Q: The target is a WYL domain-containing protein from Paenibacillus, possibly a single domain of it.

Target sequence: MSIWVFRNDESSLYVRFKYDEQMVMKIREIPGRKWVSDKKIWLIPFTAESIQLLQTLFEGTKIYVDAVLMEECGLFNNEVHTQDHIPSYL

Starting nanobody, numbered sequentially rather than by an antibody scheme: QVQLVESGGGSVQAGGSLRLSCAASGQTEGIVVYGWFRQAPGKEREGVAALYWITGKTYYADSVKGRFTVSLDNAKNTVYLQMNSLKPEDTALYYCAARFGSSDGGLDPAKYNYWGQGTQVTVSA

Structure prediction before any mutation:
């Protein structure tokens, strides 16, 4: 199971994953989280506190972070994965 | 891994319409951009349309603006290319592509991670 994390706007990130009850229980522990039903995404605040909590709650889960977000933000640890590395450079 | 399967290609007379479909499966939660590309014999693959699906932002090649529309059915993980007012110069193998990143360059084929096998569109005079 994996989660994908992207920037939504100046104040929020969006998170996607295949539906899983335990993952939903985890993301509901993040203060300020929101479910956006028409796009089927979760929003969390773009803060150091929310990013740290996300990484703690999803320990053991593959976390993929958008390369643009990763370059703009140093709050993600080395254990996350950058899936947006575009292999056509190789 | 993402699998992309195109359908809806065929032969049509100039001025006609076709609707291409591309069903995405696998790790689709990571997809940020859907793209349509085409390649005619003896030519390089070119970007036709791109959809940044969260924002709804779209990009089109100048040659297809006003005639082609890209859209997404999120419930079916299926992206469409509606092609109207078709011309013989639209004849090509059309490819669906998907990209996991949010960076610019929606019409740049080098930026796409996953590709379908293509569906042929032939427009006769």
């Amino acid at each position: 199971m994996s989660i994908w994390v992207f920037r939504n706007d100046e104040s929020s990130l969006y998170v996607r994953f295949k539906y899983d009850e335990q993952m939903v229980m985890k993301i509901r522990e993040i203060p300020g989280r929101k479910w956006v039903s028409d796009k089927k995404i979760w929003l969390i605040p773009f803060t150091a506190e929310s990013i740290q909590l996300l990484q703690t709650l999803f320990e053991g889960t593959k976390i993929y972070v958008d390369a643009v977000l990763m370059e703009e933000c140093g709050l993600f640890n080395n254990e996350v994965h950058t899936q947006d590395h575009i292999p056509s450079y190789l | 891994q993402v699998q992309l399967v195109e359908s809806g290609g065929g032969s049509v007379q100039a001025g006609g319409s076709l609707r291409l479909s591309c069903a995405a499966s696998g790790q689709t939660e990571g997809i940020v951009v859907y793209g349509w590309f085409r390649q005619a014999p003896g030519k390089e693959r070119e970007g036709v349309a791109a959809l940044y699906w969260i924002t709804g932002k779209t990009y089109y090649a100048d040659s297809v603006k006003g005639r082609f529309t890209v859209s997404l059915d999120n419930a079916k993980n299926t992206v469409y290319l509606q092609m109207n007012s078709l011309k013989p110069e639209d004849t090509a193998l059309y490819y669906c592509a998907a990209r996991f990143g949010s960076s610019d360059g929606g019409l740049d084929p080098a930026k796409y991670n996953y590709w379908g096998q293509g569906t042929q569109v032939t427009v006769s005079a």

A: All the structures and changes in binding described here are predictions, not measurements.

Q: What does P109→W do in the nanobody's CDR3?

A: Predicted binding is essentially unchanged. Neither proline nor the much larger tryptophan keeps a steady contact with the target, so the extra surface apparently goes unused. Proline stays.

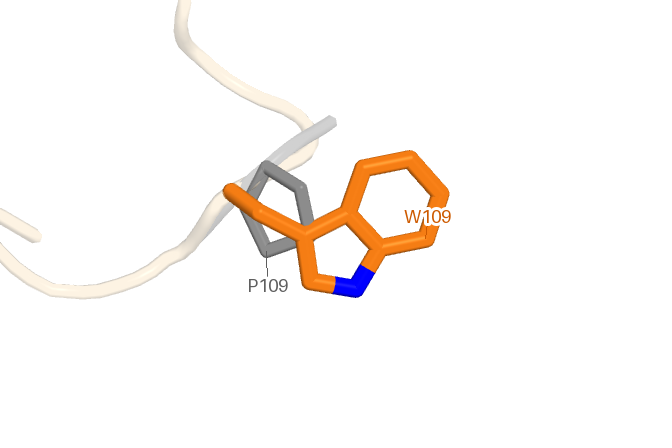
P109→W, with no target residue near enough to draw; close-ups show the old side chain in gray, the new in orange and target residues in blue. In every panel, a dashed line is a polar contact in that particular model; a bond that most other predictions lack is treated as absent in the text.

Q: And R99→V, in the same loop?

A: This variant ranks lower and is dropped. R99 has no lasting target contact, yet with valine the complex cannot be modelled reliably. The arginine may support the shape of CDR3, though the contacts cannot show that.

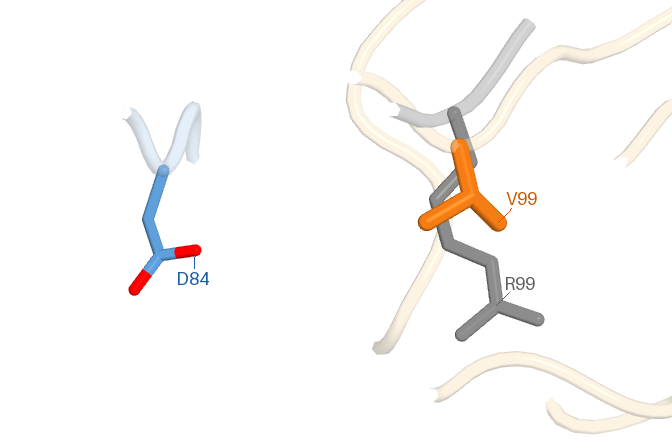
R99→V, with target D84.

Q: E29→D shortens an acidic side chain in CDR1. How does it fare?

A: The modelled interaction gets weaker. Both residues lie against target W4, R16, F17 and K18. Glutamate forms a salt bridge with K18, whereas aspartate pairs with R16 and hydrogen bonds to the K18 backbone. Glutamate's longer reach seems to suit this basic patch better, and it is retained.

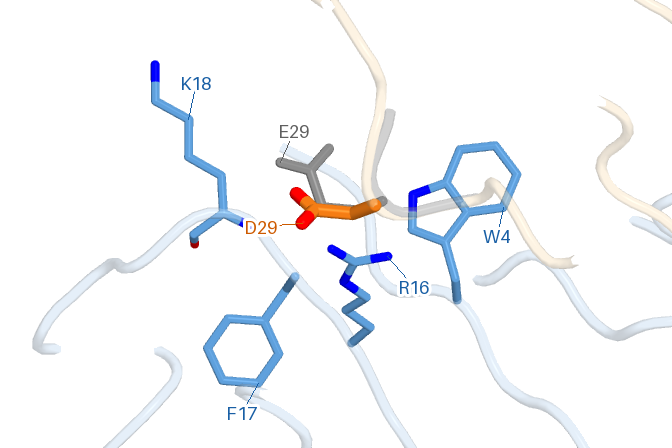
E29→D, with target W4, R16, F17 and K18.

Q: What about G106→P in CDR3?

A: It ranks about the same. Neither residue engages the target steadily, and the loop appears to tolerate proline's rigid ring without benefiting. Glycine remains.

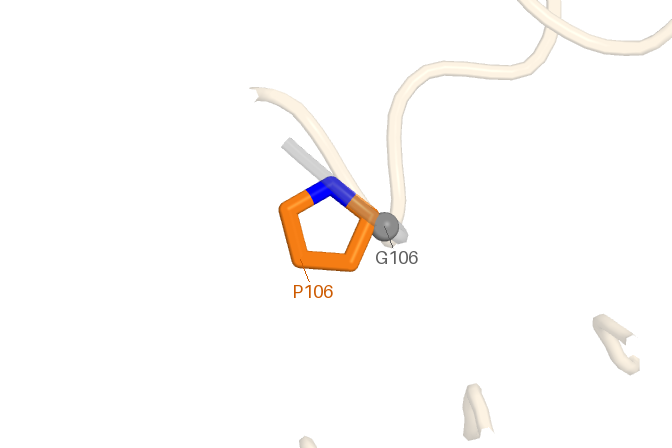
G106→P, with no target residue in drawing range.

Q: What follows from I31→T in CDR1?

A: The calculation disfavors it, so isoleucine stays. Both side chains only graze target R16, which leaves the drop unexplained. Isoleucine's hydrophobic bulk might help hold the nanobody's own loop in place.

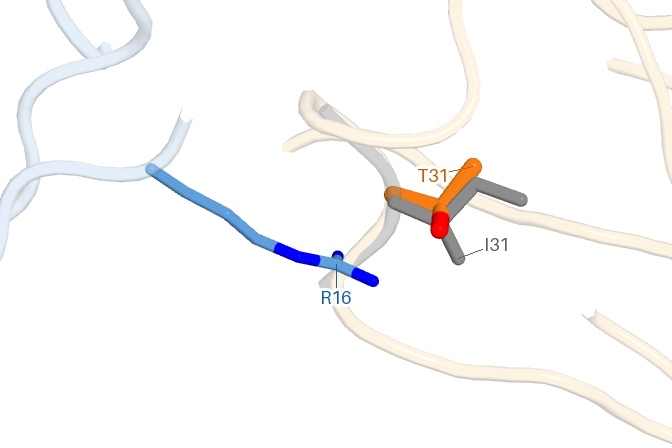
I31→T, with target R16.

Q: F100→V replaces an aromatic ring in CDR3 with a small branched side chain. What happens?

A: Predicted binding is improved. Phenylalanine rests against target Q83, while valine meets target W4 as the nanobody shifts position. Framework residue N74 also gains a hydrogen bond to the backbone of target D38. The smaller side chain plausibly allows a better seating, and V100 enters the working design.

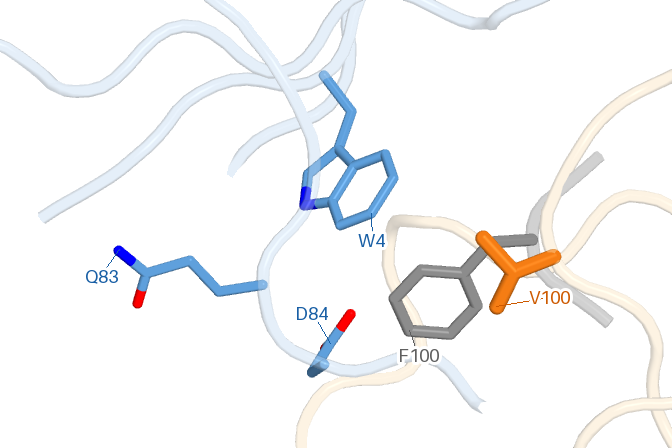
F100→V, with target W4, Q83 and D84.

Q: How does N113→I, near the end of CDR3, compare with that?

A: It ranks far lower and is discarded. Asparagine hydrogen bonds to the backbone of target I86. Isoleucine lies against target H85 and I86 but has no polar group to make that bond. The nanobody shifts, its I54 trades target I41 for F6, and its G26 and E29 lose their hydrogen bond and salt bridge to target K18. Hydrophobic contact seems a poor substitute for a polar anchor here.

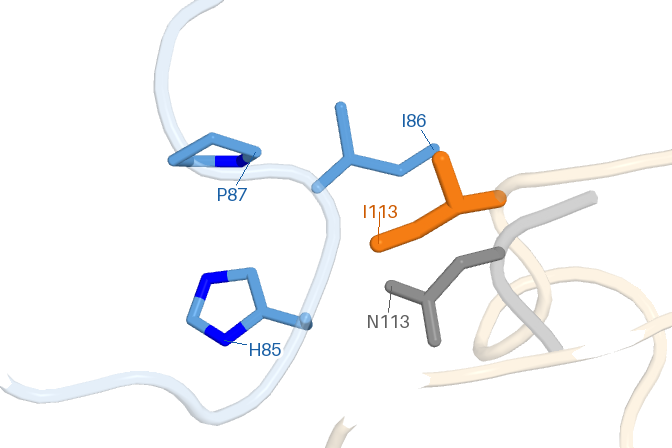
N113→I, with target H85, I86 and P87.

Q: What is the effect of Q27→K in CDR1?

A: It is strongly disfavored. Q27 has no steady target contact at this stage, but the lysine variant yields no trustworthy binding arrangement. A positive charge may be unwelcome on a loop that binds target R16 and K18, though this is conjecture. Glutamine is kept.

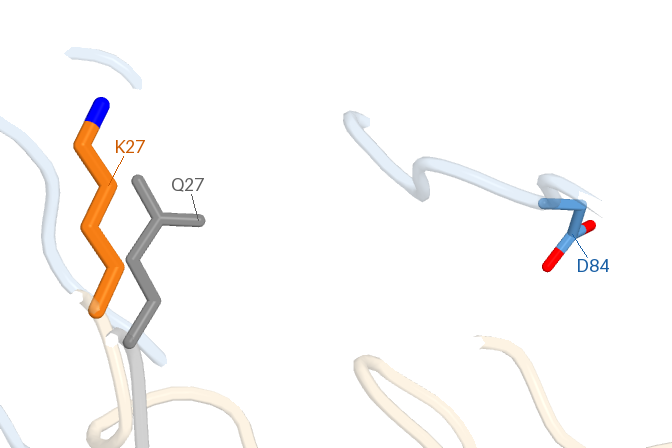
Q27→K, with target D84.

Q: Back at CDR3 position 106, what does G106→L do?

A: The modelled interaction gets much weaker, so glycine stays. Leucine makes no steady target contact either. Elsewhere, nanobody N74 loses its bond to target D38, while G30 gains a backbone hydrogen bond to target Q83 and W53 gains contacts with target Y14 and K39. These changes do not account for so large a drop. Since proline is tolerated, a simple need for glycine's flexibility is unlikely, and leucine's protruding bulk may disturb the loop.

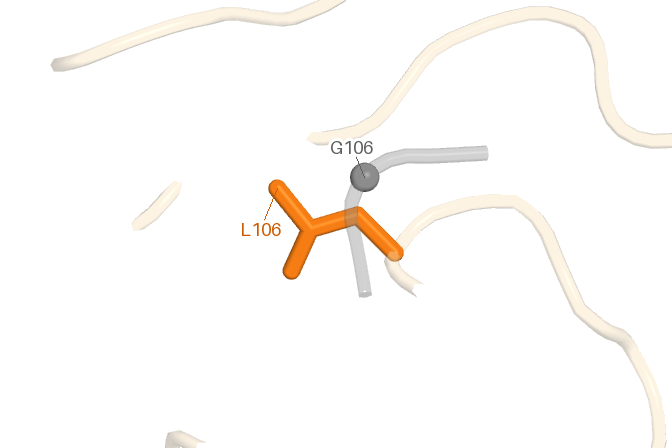
G106→L, with no target residue close enough to show.

Q: And A110→T, further along CDR3?

A: Predicted binding hardly moves. Alanine brushes target Y89 and threonine brushes target I86, so the added hydroxyl seems to find no useful partner. The substitution is not carried forward.

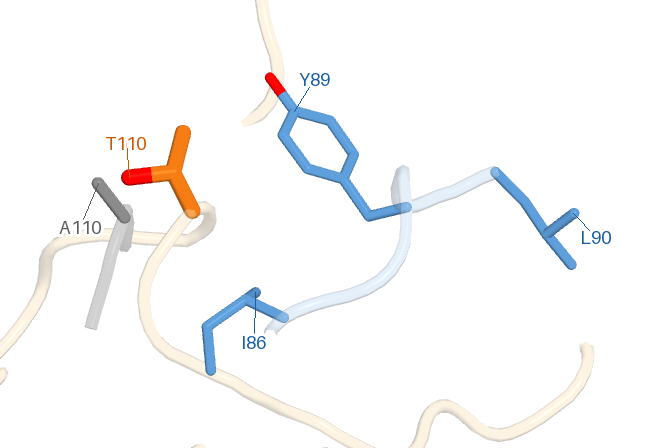
A110→T, with target I86, Y89 and L90.

Q: G101→I adds a side chain next to the nanobody's V100. What is the result?

A: The variant ranks higher and becomes the working design. Glycine only skims target F6 and D66, whereas isoleucine settles against target D84. Nanobody Q27 now meets target W4, I54 adds side-chain contact with target K39, and N113 hydrogen bonds to the target H85 backbone, although N74 loses its bond to target D38. Isoleucine probably fills spare room and may stiffen the loop.

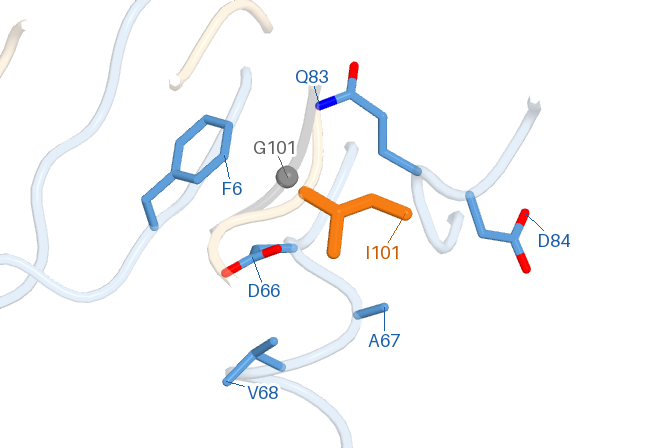
G101→I, with target F6, D66, A67, V68, Q83 and D84.

Q: V32→T in CDR1 keeps the shape but swaps a methyl for a hydroxyl. Does that matter?

A: Yes, it ranks far lower. Valine sits against the ring of target F6, and with threonine there is no dependable model of the complex. Given their similar size, the likely problem is polarity at a hydrophobic contact. Valine is retained.

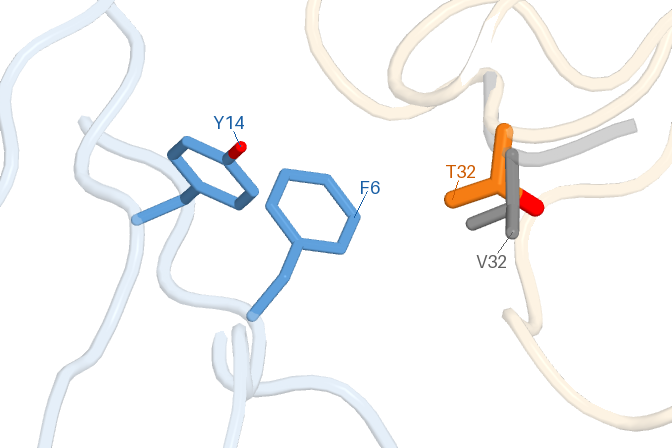
V32→T, with target F6 and Y14.

Q: What about G26→S, at the start of CDR1?

A: Predicted binding is sharply reduced. Glycine's backbone hydrogen bonds to target K18, while serine has no steady contact. Also lost are the E29 salt bridge to K18 and the packing of Q27 against target W4 and of I54 against target K39. The loop may need a backbone shape that glycine adopts most easily, so G26 stays.

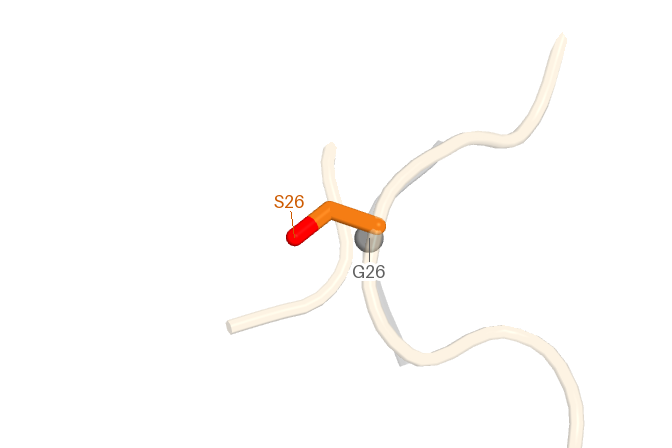
G26→S, with no target residue near enough to draw.

Q: How does N113→S fare in CDR3?

A: The modelled interaction gets stronger, and S113 joins the working design. Asparagine bonds to the backbone of target H85. Serine hydrogen bonds to H85 and to the backbone of target I86, and also nestles against I86. The backbone of nanobody A110 gains a bond to H85 too. Taken with the isoleucine result, this suggests the site needs hydrogen bonding, and that a shorter polar side chain lets the loop approach more closely.

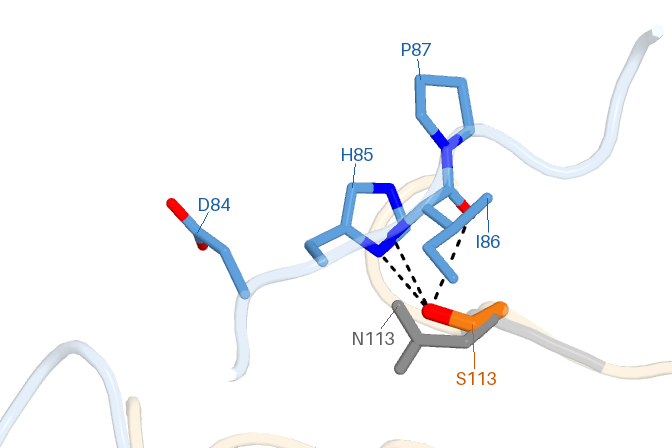
N113→S, with target D84, H85, I86 and P87.

Q: V100→F restores the original CDR3 residue, now alongside I101 and S113. What happens?

A: The calculation strongly disfavors it. In the current design, valine touches target Q83 and hydrogen bonds to it through its backbone. Phenylalanine contacts target W4 and Q83 but lacks that bond, and nanobody E29 and G30 lose backbone bonds to target R16 and Q83, respectively. The ring probably crowds the neighboring CDR1. Valine ranks higher in both settings and is kept.

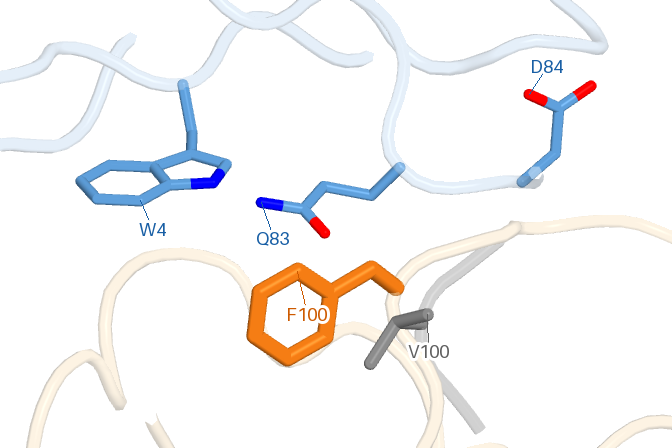
V100→F, with target W4, Q83 and D84.

Q: What does I54→Y do in CDR2?

A: That variant ranks far lower. Isoleucine fits among target Y14, K39 and I41, with a backbone hydrogen bond to K39. With tyrosine, the prediction cannot place the nanobody with confidence. The site may be too tight for the ring, and isoleucine remains.

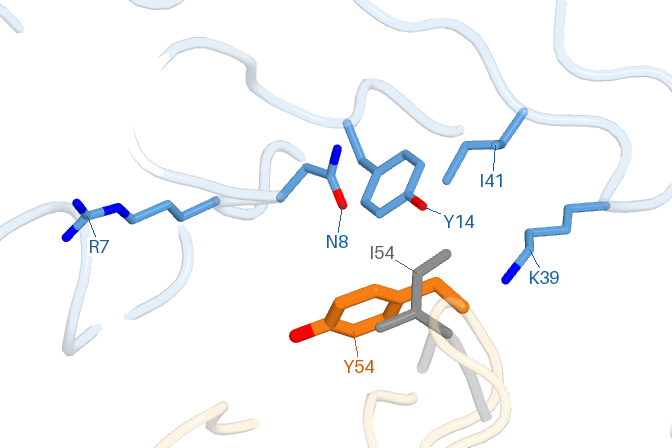
I54→Y, with target R7, N8, Y14, K39 and I41.

Q: And T28→L in CDR1?

A: Predicted binding is reduced, so threonine stays. Both residues make a backbone hydrogen bond to target R16. With leucine, however, nanobody G26, E29 and N74 lose their hydrogen bonds to target K18, R16 and K39, respectively. Threonine may help set the loop's geometry.

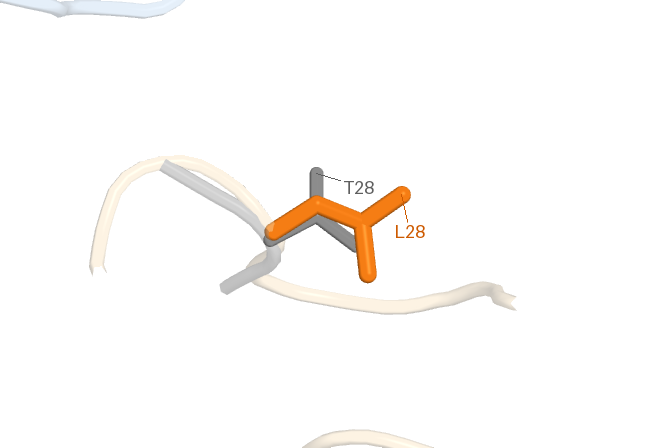
T28→L, with no target residue in drawing range.

Q: What comes of G30→N, also in CDR1?

A: It ranks about level with the working design. Glycine's backbone bond to target Q83 gives way to asparagine's contact with target W4. Nanobody V100 also loses its bond to Q83 but gains contact with target I86, while I101 reaches target H85. The gains and losses appear to cancel, and glycine is kept.

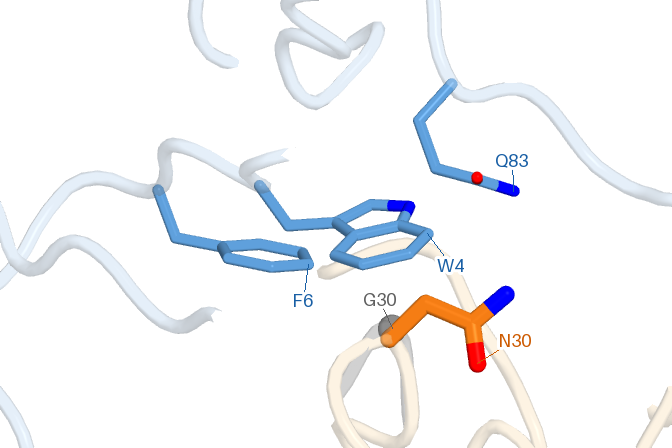
G30→N, with target W4, F6 and Q83.

Q: Which design is best overall?

A: The one carrying F100→V, G101→I and N113→S, all in CDR3. It ranks far higher than the starting nanobody, and its interface is predicted with confidence.

Its sequence is: QVQLVESGGGSVQAGGSLRLSCAASGQTEGIVVYGWFRQAPGKEREGVAALYWITGKTYYADSVKGRFTVSLDNAKNTVYLQMNSLKPEDTALYYCAARVISSDGGLDPAKYSYWGQGTQVTVSA

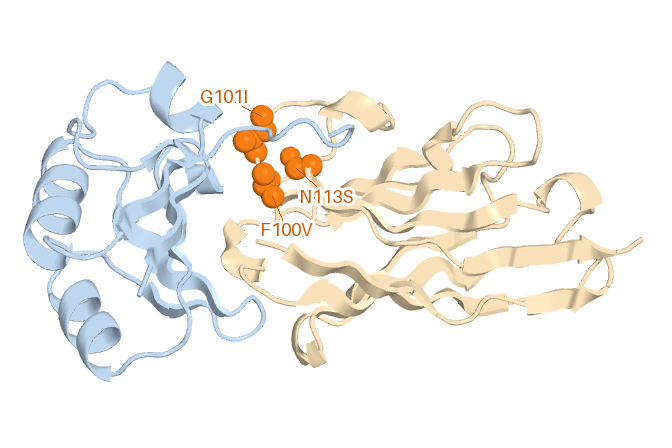
The whole final complex, with the target in pale blue, the nanobody in pale orange and the side chains that differ from the start as orange spheres.

Q: What does this target want from a binder?

A: The predictions favor a CDR1 that keeps its backbone hydrogen bonds to target R16, K18 and Q83. That goes with glycine at 26, threonine at 28 and a glutamate at 29 long enough to pair with K18. Nonpolar V32 covers target F6, and in CDR2, W53 and the branched I54 cover the surface around target Y14 and K39.

In CDR3, they favor a compact valine at 100 beside target Q83, isoleucine at 101 against target D84, and a small hydrogen-bonding residue at 113 for target H85 and I86. Nanobody S102 bonds to target D66 and framework W115 lies against target S88, though no variant tests either.

The calculations argue against aromatic rings at nanobody positions 54 and 100, threonine at 31 or 32, lysine at 27, leucine at 106 and isoleucine at 113. They also favor keeping R99, since even a residue with no steady target contact can matter to predicted binding.